Biochemist: The target is a DUF2188 domain-containing protein from Pseudomonadaceae, with this sequence: MDNYQLSPTANGWELKKAGAEPASKRAATKHELVSALADFFDGKTASVKIHKADGTIEEERTYPRSADPRRSEG

The starting minibinder is: QARAGKAAKGGRLKLTPEEREFLQDDIDNLLLFVRFNSMAQALRRFMEIVDEYGFEVSPEEARRILRYLIRQYAAQ

Backbone model:
């Protein structure tokens, strides 16, 4: 299972795979980036640690969302 | 009272609780990076946030709101 972090940057937010080089995806707003996660992980198994603006971890989501009891419809 | 302006602007209308939390994080992130960016860059970023969340705000009004938020953040 791949592990990702969704964290703030100077230009917005980024999604980065643990241990990898550059970000896999970037967005200007957190809402935009989080909303894109389901499509980005299309049929894959991944865990995403979603950070707050201050860098602390707010929550963790598992994809596919059916395996995550905290899942919203996104 | 600093949060009243932003909350009145979009707080009770069409945002879900999750969207409100994301909006707060987007504003907090912008304010943290204001120290390292010009006011022009900050305003452009603020307008991107405003547009993404669907608020109808003129650039002049957006500048006033942003200056207010920066002042409140600096006063902490």
């Amino acid at each position: 299972m791949d592990n990702y972090q969704l964290s703030p940057t100077a230009n917005g937010w980024e999604l980065k795979k643990a241990g990898a080089e550059p970000a896999s995806k970037r967005a200007a707003t957190k809402h935009e980036l989080v909303s894109a996660l389901a499509d980005f992980f299309d049929g894959k198994t991944a865990s995403v640690k979603i950070h707050k603006a201050d860098g602390t971890i707010e929550e963790e989501r598992t994809y596919p969302r059916s395996a995550d009891p905290r899942r919203s419809e996104g | 009272q600093a949060r009243a302006g932003k909350a009145a602007k979009g707080g009770r209308l069409k945002l879900t609780p999750e969207e409100r939390e994301f909006l707060q994080d987007d504003i907090d992130n912008l304010l943290l990076f204001v120290r390292f960016n010009s006011m022009a860059q900050a305003l452009r970023r603020f307008m991107e946030i405003v547009d993404e969340y669907g608020f109808e705000v003129s650039p002049e009004e957006a500048r006033r709101i942003l200056r207010y938020l920066i002042r409140q953040y600096a006063a902490q």

Structural biologist: Every structure and binding outcome here comes from prediction, and none has been measured.

Biochemist: The first round swaps the binder's E to R at position 21 and F to L at position 55. Would that strengthen its predicted grip?

Structural biologist: Yes, predicted binding is stronger, and both swaps carry forward. On helix 2, E21 sits near the target's similarly negative E58, whereas R21 forms salt bridges with target E58 and E59. Turning repulsion into attraction is the likely benefit, though the swaps aren't separated. Loop position 55 makes no lasting target contact either way.

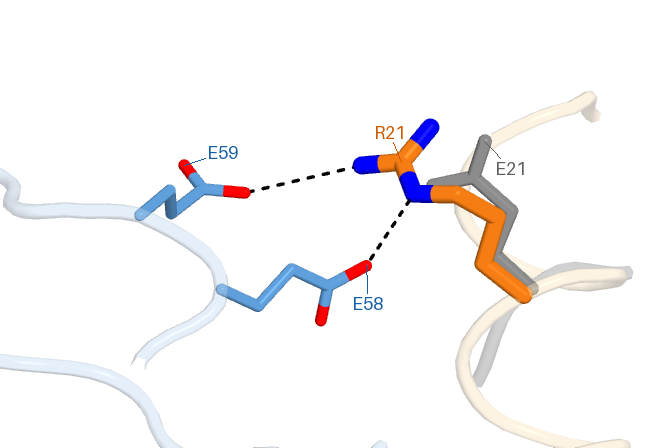
E to R at position 21, with the old side chain gray, the new one orange, and target E58 and E59 blue. Throughout, dashed lines are the polar contacts of just the one model drawn; the text counts only contacts that most of the models share.

Biochemist: Is it fair to say that F to Y at position 22, with N to Y at position 29, outperforms the best design so far?

Structural biologist: No, it is predicted to do far worse. Both sit on helix 2. Y22 keeps phenylalanine's packing against target K30, H31 and V34 and adds a hydrogen bond to R61. Binder N29 hydrogen-bonds to the target backbone at T9 and G12, while Y29 contacts more of that stretch. Elsewhere, hydrogen bonds from binder E19 to target H31 and binder D25 to target A53 disappear, so the added bulk may disturb the fit.

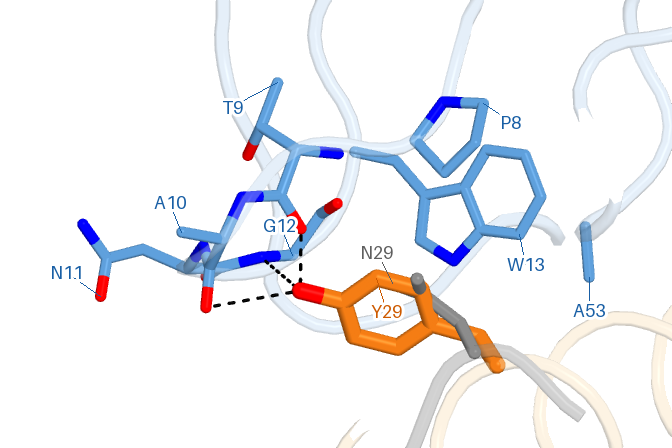
N to Y at position 29, beside target P8 through W13 and A53.

Biochemist: Which is predicted to bind more tightly, the best design so far or a variant with D to T at position 26 and R to K at position 45?

Structural biologist: The best design so far, by a wide predicted margin. On helix 2, D26 hydrogen-bonds to target W13 and the K30 backbone; on helix 3, R45 bonds to the backbone of target A28. Threonine and lysine may not reproduce those bonds, but the variant cannot be placed reliably.

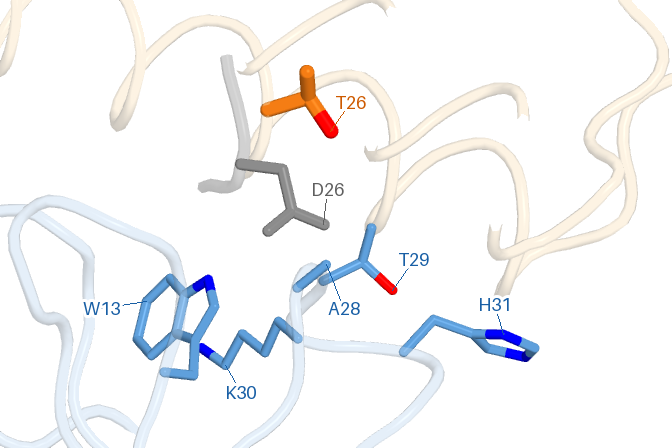
D to T at position 26, overlaid on the earlier pose near target W13, T29 and K30.

Biochemist: Would D to M at position 25 and D to N at position 28, both on helix 2, tighten the modelled grip?

Structural biologist: No, the predicted grip is much weaker, with no dependable binding arrangement. Binder D25 forms a salt bridge with target K30 and a hydrogen bond to the A53 backbone, while binder D28 only grazes that alanine. Methionine cannot supply D25's charge, which is plausibly the larger loss.

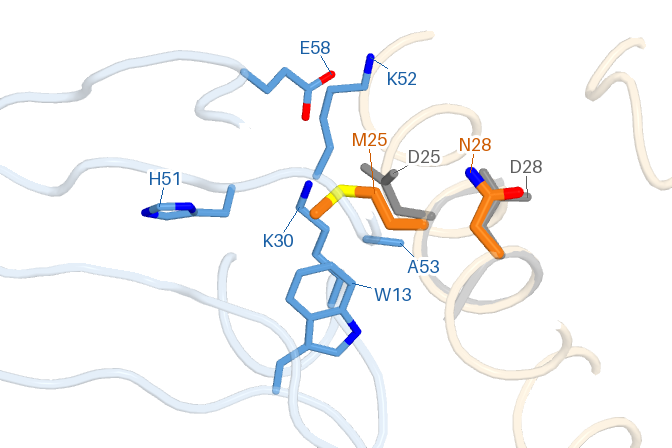
D to M at position 25 and D to N at position 28, overlaid on the earlier pose near target K30, K52 and A53.

Biochemist: Does E to W at position 18, with R to Y at position 21, outperform the best design so far?

Structural biologist: No, it falls far behind in the predictions. On helix 2, E18 pairs with target R61, and R21 with target E58 and E59. Neutral aromatic rings cannot form those salt bridges, which may be why the variant has no clear placement.

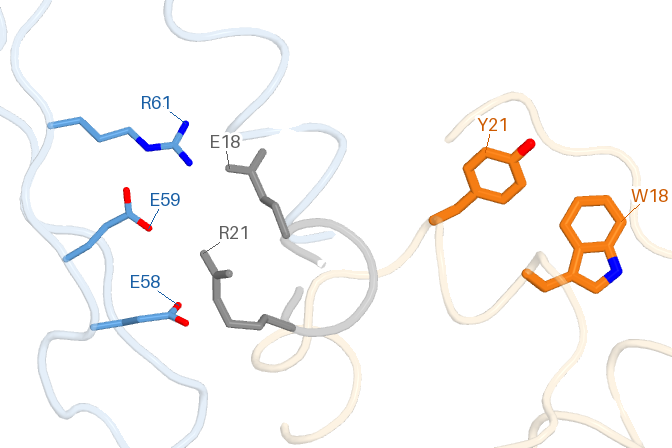
E to W at position 18 and R to Y at position 21, overlaid on the earlier pose near target E58, E59 and R61.

Biochemist: Compare E to H at both positions 19 and 52 with the best design so far. Which is expected to bind more tightly?

Structural biologist: Neither; predicted binding is about equal, so the glutamates stay. On helix 2, either residue at 19 hydrogen-bonds to target H31. On helix 3, H52 preserves hydrogen bonds to target T29 and H31 and removes a like charge near E32, without evident net benefit.

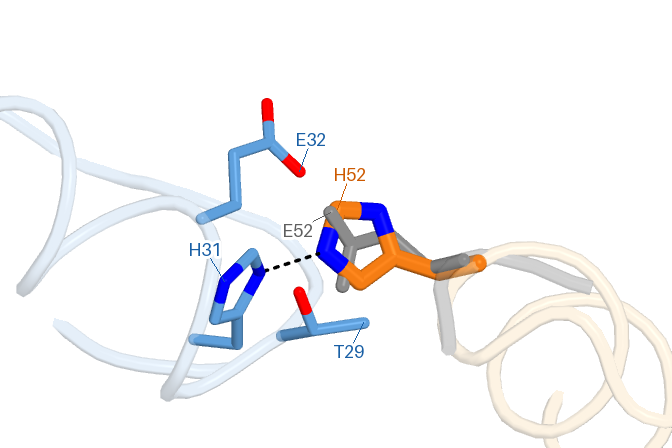
E to H at position 52, beside target T29, H31 and E32.

Biochemist: Would D to Q at position 26 and D to Y at position 28 strengthen predicted binding?

Structural biologist: No, modelled binding is far weaker, and the binder sits differently. Q26 hydrogen-bonds to target R61 instead of W13 and K30, and position 28 brushes target R70 instead of A53. Losing the aspartate at 26 may release an anchor, though tyrosine could contribute.

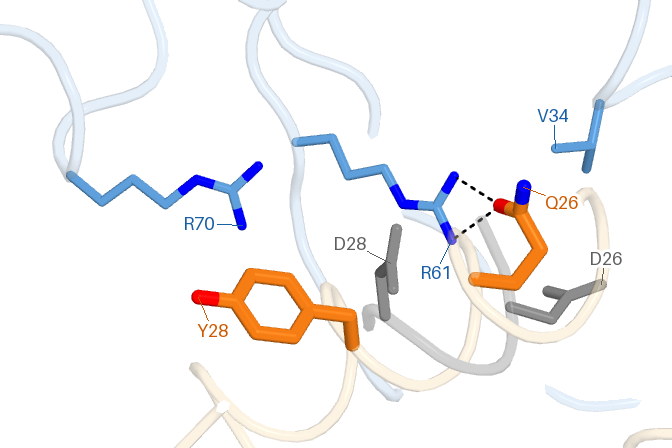
D to Q at position 26 and D to Y at position 28, with the old binder overlaid on the new pose near target V34, R61 and R70.

Biochemist: Is it accurate that D to S at position 26, with D to W at position 28, beats the best design so far?

Structural biologist: No, it is predicted to fare far worse, and its placement is uncertain. Serine may be too small to replace D26's bonds and its packing against target T29 and K30. Tryptophan also adds bulk near target A53.

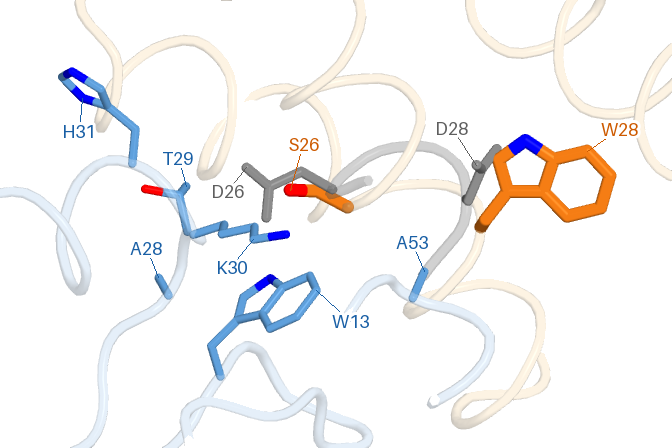
D to S at position 26 and D to W at position 28, overlaid on the earlier pose near target W13, K30 and A53.

Biochemist: Which is expected to hold more tightly, the best design so far or one with L to R at position 32 and Y to K at position 73?

Structural biologist: The variant, according to the predictions, so both swaps are kept. On helix 2, L32 hardly reaches target A53, whereas the longer arginine donates a hydrogen bond to its backbone. That may explain the gain, despite binder E19 losing its bond to target H31. Position 73, on helix 4, has no persistent target contact, but an indirect effect is possible.

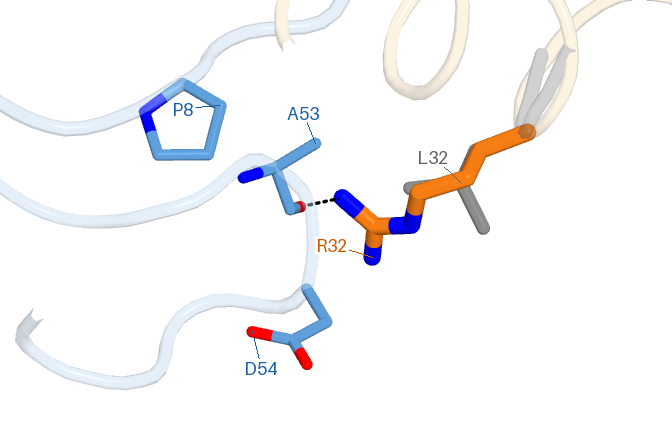
L to R at position 32, beside target P8, A53 and D54.

Biochemist: Would D to F at position 25 and D to Y at position 28 improve the computed grip?

Structural biologist: No, expected binding drops sharply, and no convincing arrangement emerges. Binder D25 nestles against target W13, K30 and K52, where the lysines should favor a small acid over phenylalanine. Tyrosine's share, near target A53, can't be separated.

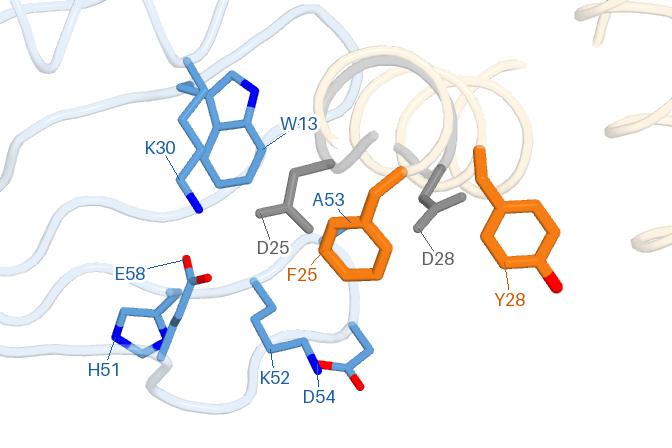
D to F at position 25 and D to Y at position 28, overlaid on the earlier pose near target W13, K30, K52 and A53.

Biochemist: Does E to M at position 18, with R to S at position 32, outperform the best design so far?

Structural biologist: No, it is predicted to underperform. Methionine gives up the salt bridge to target R61, and serine loses the backbone bond to target A53. Binder I49's packing and E52's hydrogen bond with target T29 also go. Either swap could be responsible.

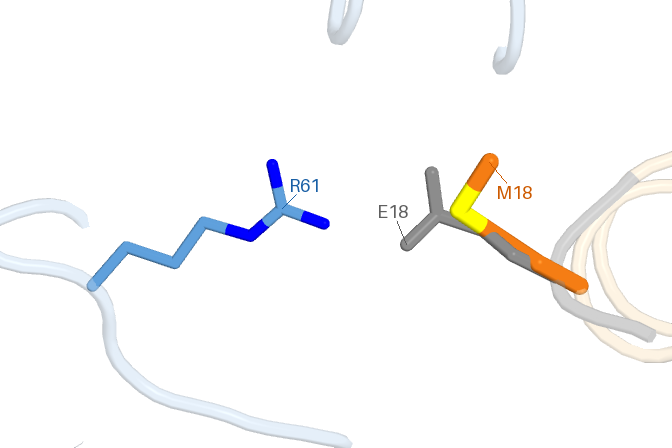
E to M at position 18, beside target R61.

Biochemist: Compare A to K at position 2 plus D to E at position 26 with the best design so far. Which is predicted to bind better?

Structural biologist: The predictions strongly favor the best design so far and leave the variant's placement unresolved. A2, on helix 1, has no stable target contact, so suspicion falls on position 26. Glutamate keeps the charge but is one carbon longer, suggesting that bonding to target W13 and K30 depends on exact reach.

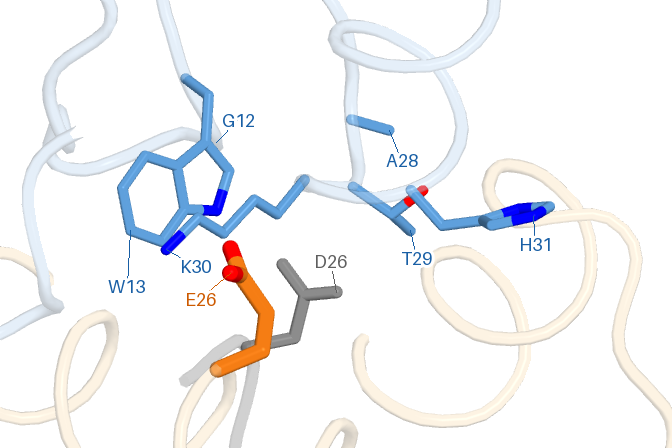
D to E at position 26, overlaid on the earlier pose near target W13, T29 and K30.

Biochemist: Would D to V at position 28 and E to I at position 48 strengthen the predicted hold?

Structural biologist: Yes, computed binding improves, and both swaps carry forward. V28 rests against target A53, a nonpolar match where aspartate only skimmed it. On helix 3, E48 packs against target A28, while I48 just brushes target A28 and T29. Binder R45 shifts its hydrogen bonding from target A28 to A10 and N11, and some contact with target T29 is lost. Either the valine's packing or this rearrangement could explain the gain.

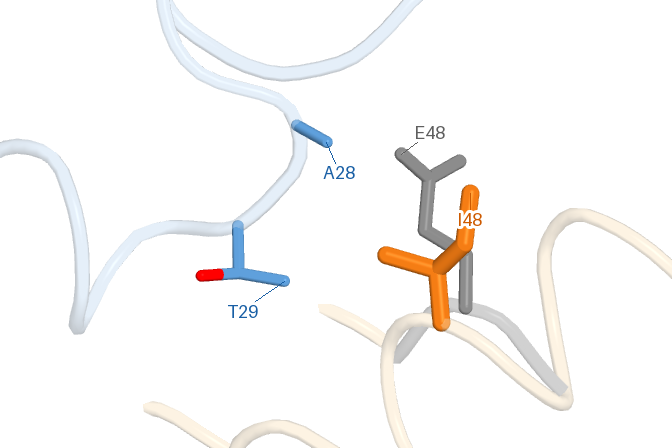
E to I at position 48, beside target A28 and T29.

Biochemist: Is it fair to say that G to K at position 11, with F to Y at position 33, beats the best design so far?

Structural biologist: No, predicted performance is on par, and neither is kept. The binder's loop position 11 forms no lasting target contact. At 33, on helix 2, either ring lies against target T9 and A10, so the hydroxyl seems to add little.

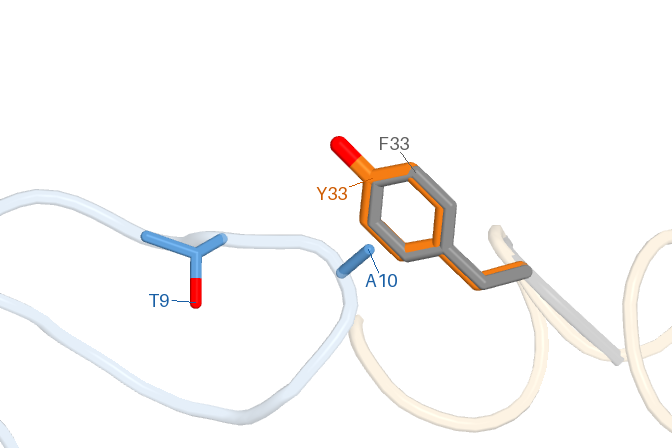
F to Y at position 33, beside target T9 and A10.

Biochemist: Which is predicted to bind more tightly, the best design so far or one with F to M at position 33 and Y to T at position 53?

Structural biologist: The best design so far, by a large computed margin. M33 still touches target A10 but loses T9. On helix 3, Y53 packs against target H31 and hydrogen-bonds to its backbone; the shorter threonine does neither, and binder E52 also loses its bond to that histidine. Both rings may provide useful reach, but this round doesn't separate them.

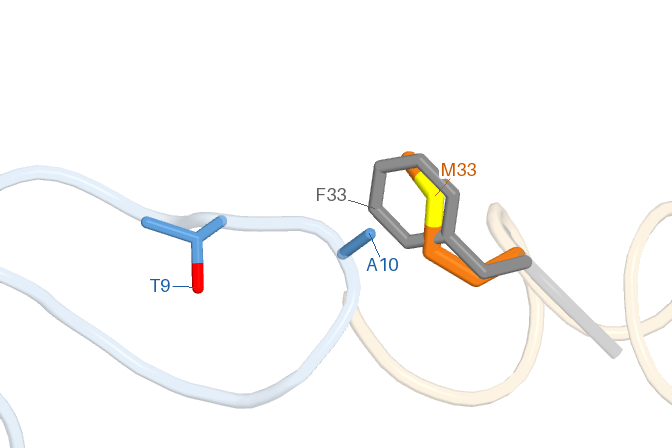
F to M at position 33, beside target T9 and A10.

Biochemist: Would I to M at position 49 and E to Y at position 52 strengthen modelled binding?

Structural biologist: No, predicted binding is far weaker, with no trustworthy placement. On helix 3, I49 lightly touches target T29, while E52 fits against target T29, H31 and E32. Histidine at 52 appears tolerated, so tyrosine's size or the methionine seems a likelier problem than lost charge. The contacts can't settle it.

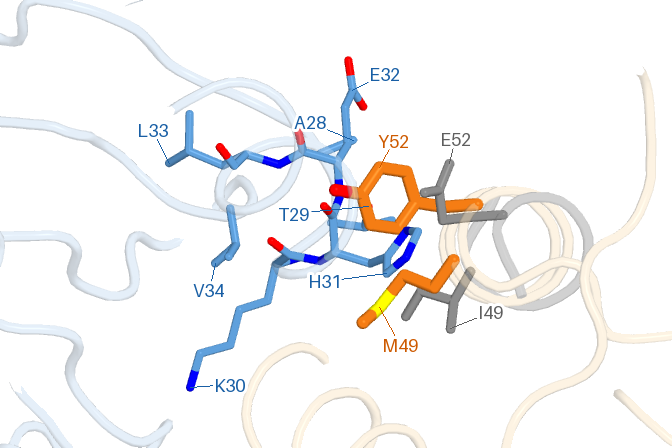
I to M at position 49 and E to Y at position 52, overlaid on the earlier pose near target T29, H31 and E32.

Biochemist: Which design ranks highest overall?

Structural biologist: The one from round thirteen, predicted to bind far better than the start, with a confidently modelled interface. It carries R21, V28, R32, I48, L55 and K73: QARAGKAAKGGRLKLTPEERRFLQDDIVNLLRFVRFNSMAQALRRFMIIVDEYGLEVSPEEARRILRYLIRQKAAQ

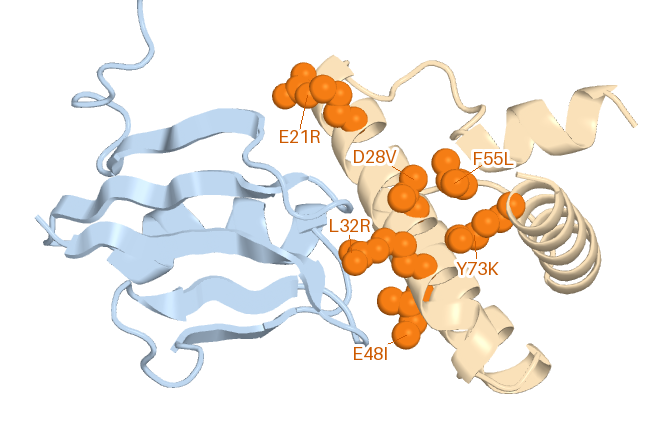
The whole final complex, with the target pale blue, the binder pale orange and side chains that differ from the start as orange spheres.

Biochemist: What does this target want from a binder?

Structural biologist: The predictions favor a helix 2 centered on short acids, D25 and D26, against target W13 and K30. Nearby they favor complementary charges: binder E18 facing target R61, and binder R21 facing target E58 and E59. A small nonpolar side chain at 28 and a long hydrogen-bond donor at 32 appear to suit target A53, while binder N29 and R45 bond to the target's T9 to G12 stretch.

Binder F22 and Y53 supply aromatic packing around target H31, joined by glutamate or histidine at 52, and phenylalanine or tyrosine at 33 covers target T9 and A10. Because the swaps come in pairs, individual roles remain inferences. Still, the predictions argue against replacing either central aspartate, even with glutamate at 26, against removing the salt bridges, against giving up the rings at 33 and 53 together, and against pairing tyrosines at 22 and 29 or methionine at 49 with tyrosine at 52.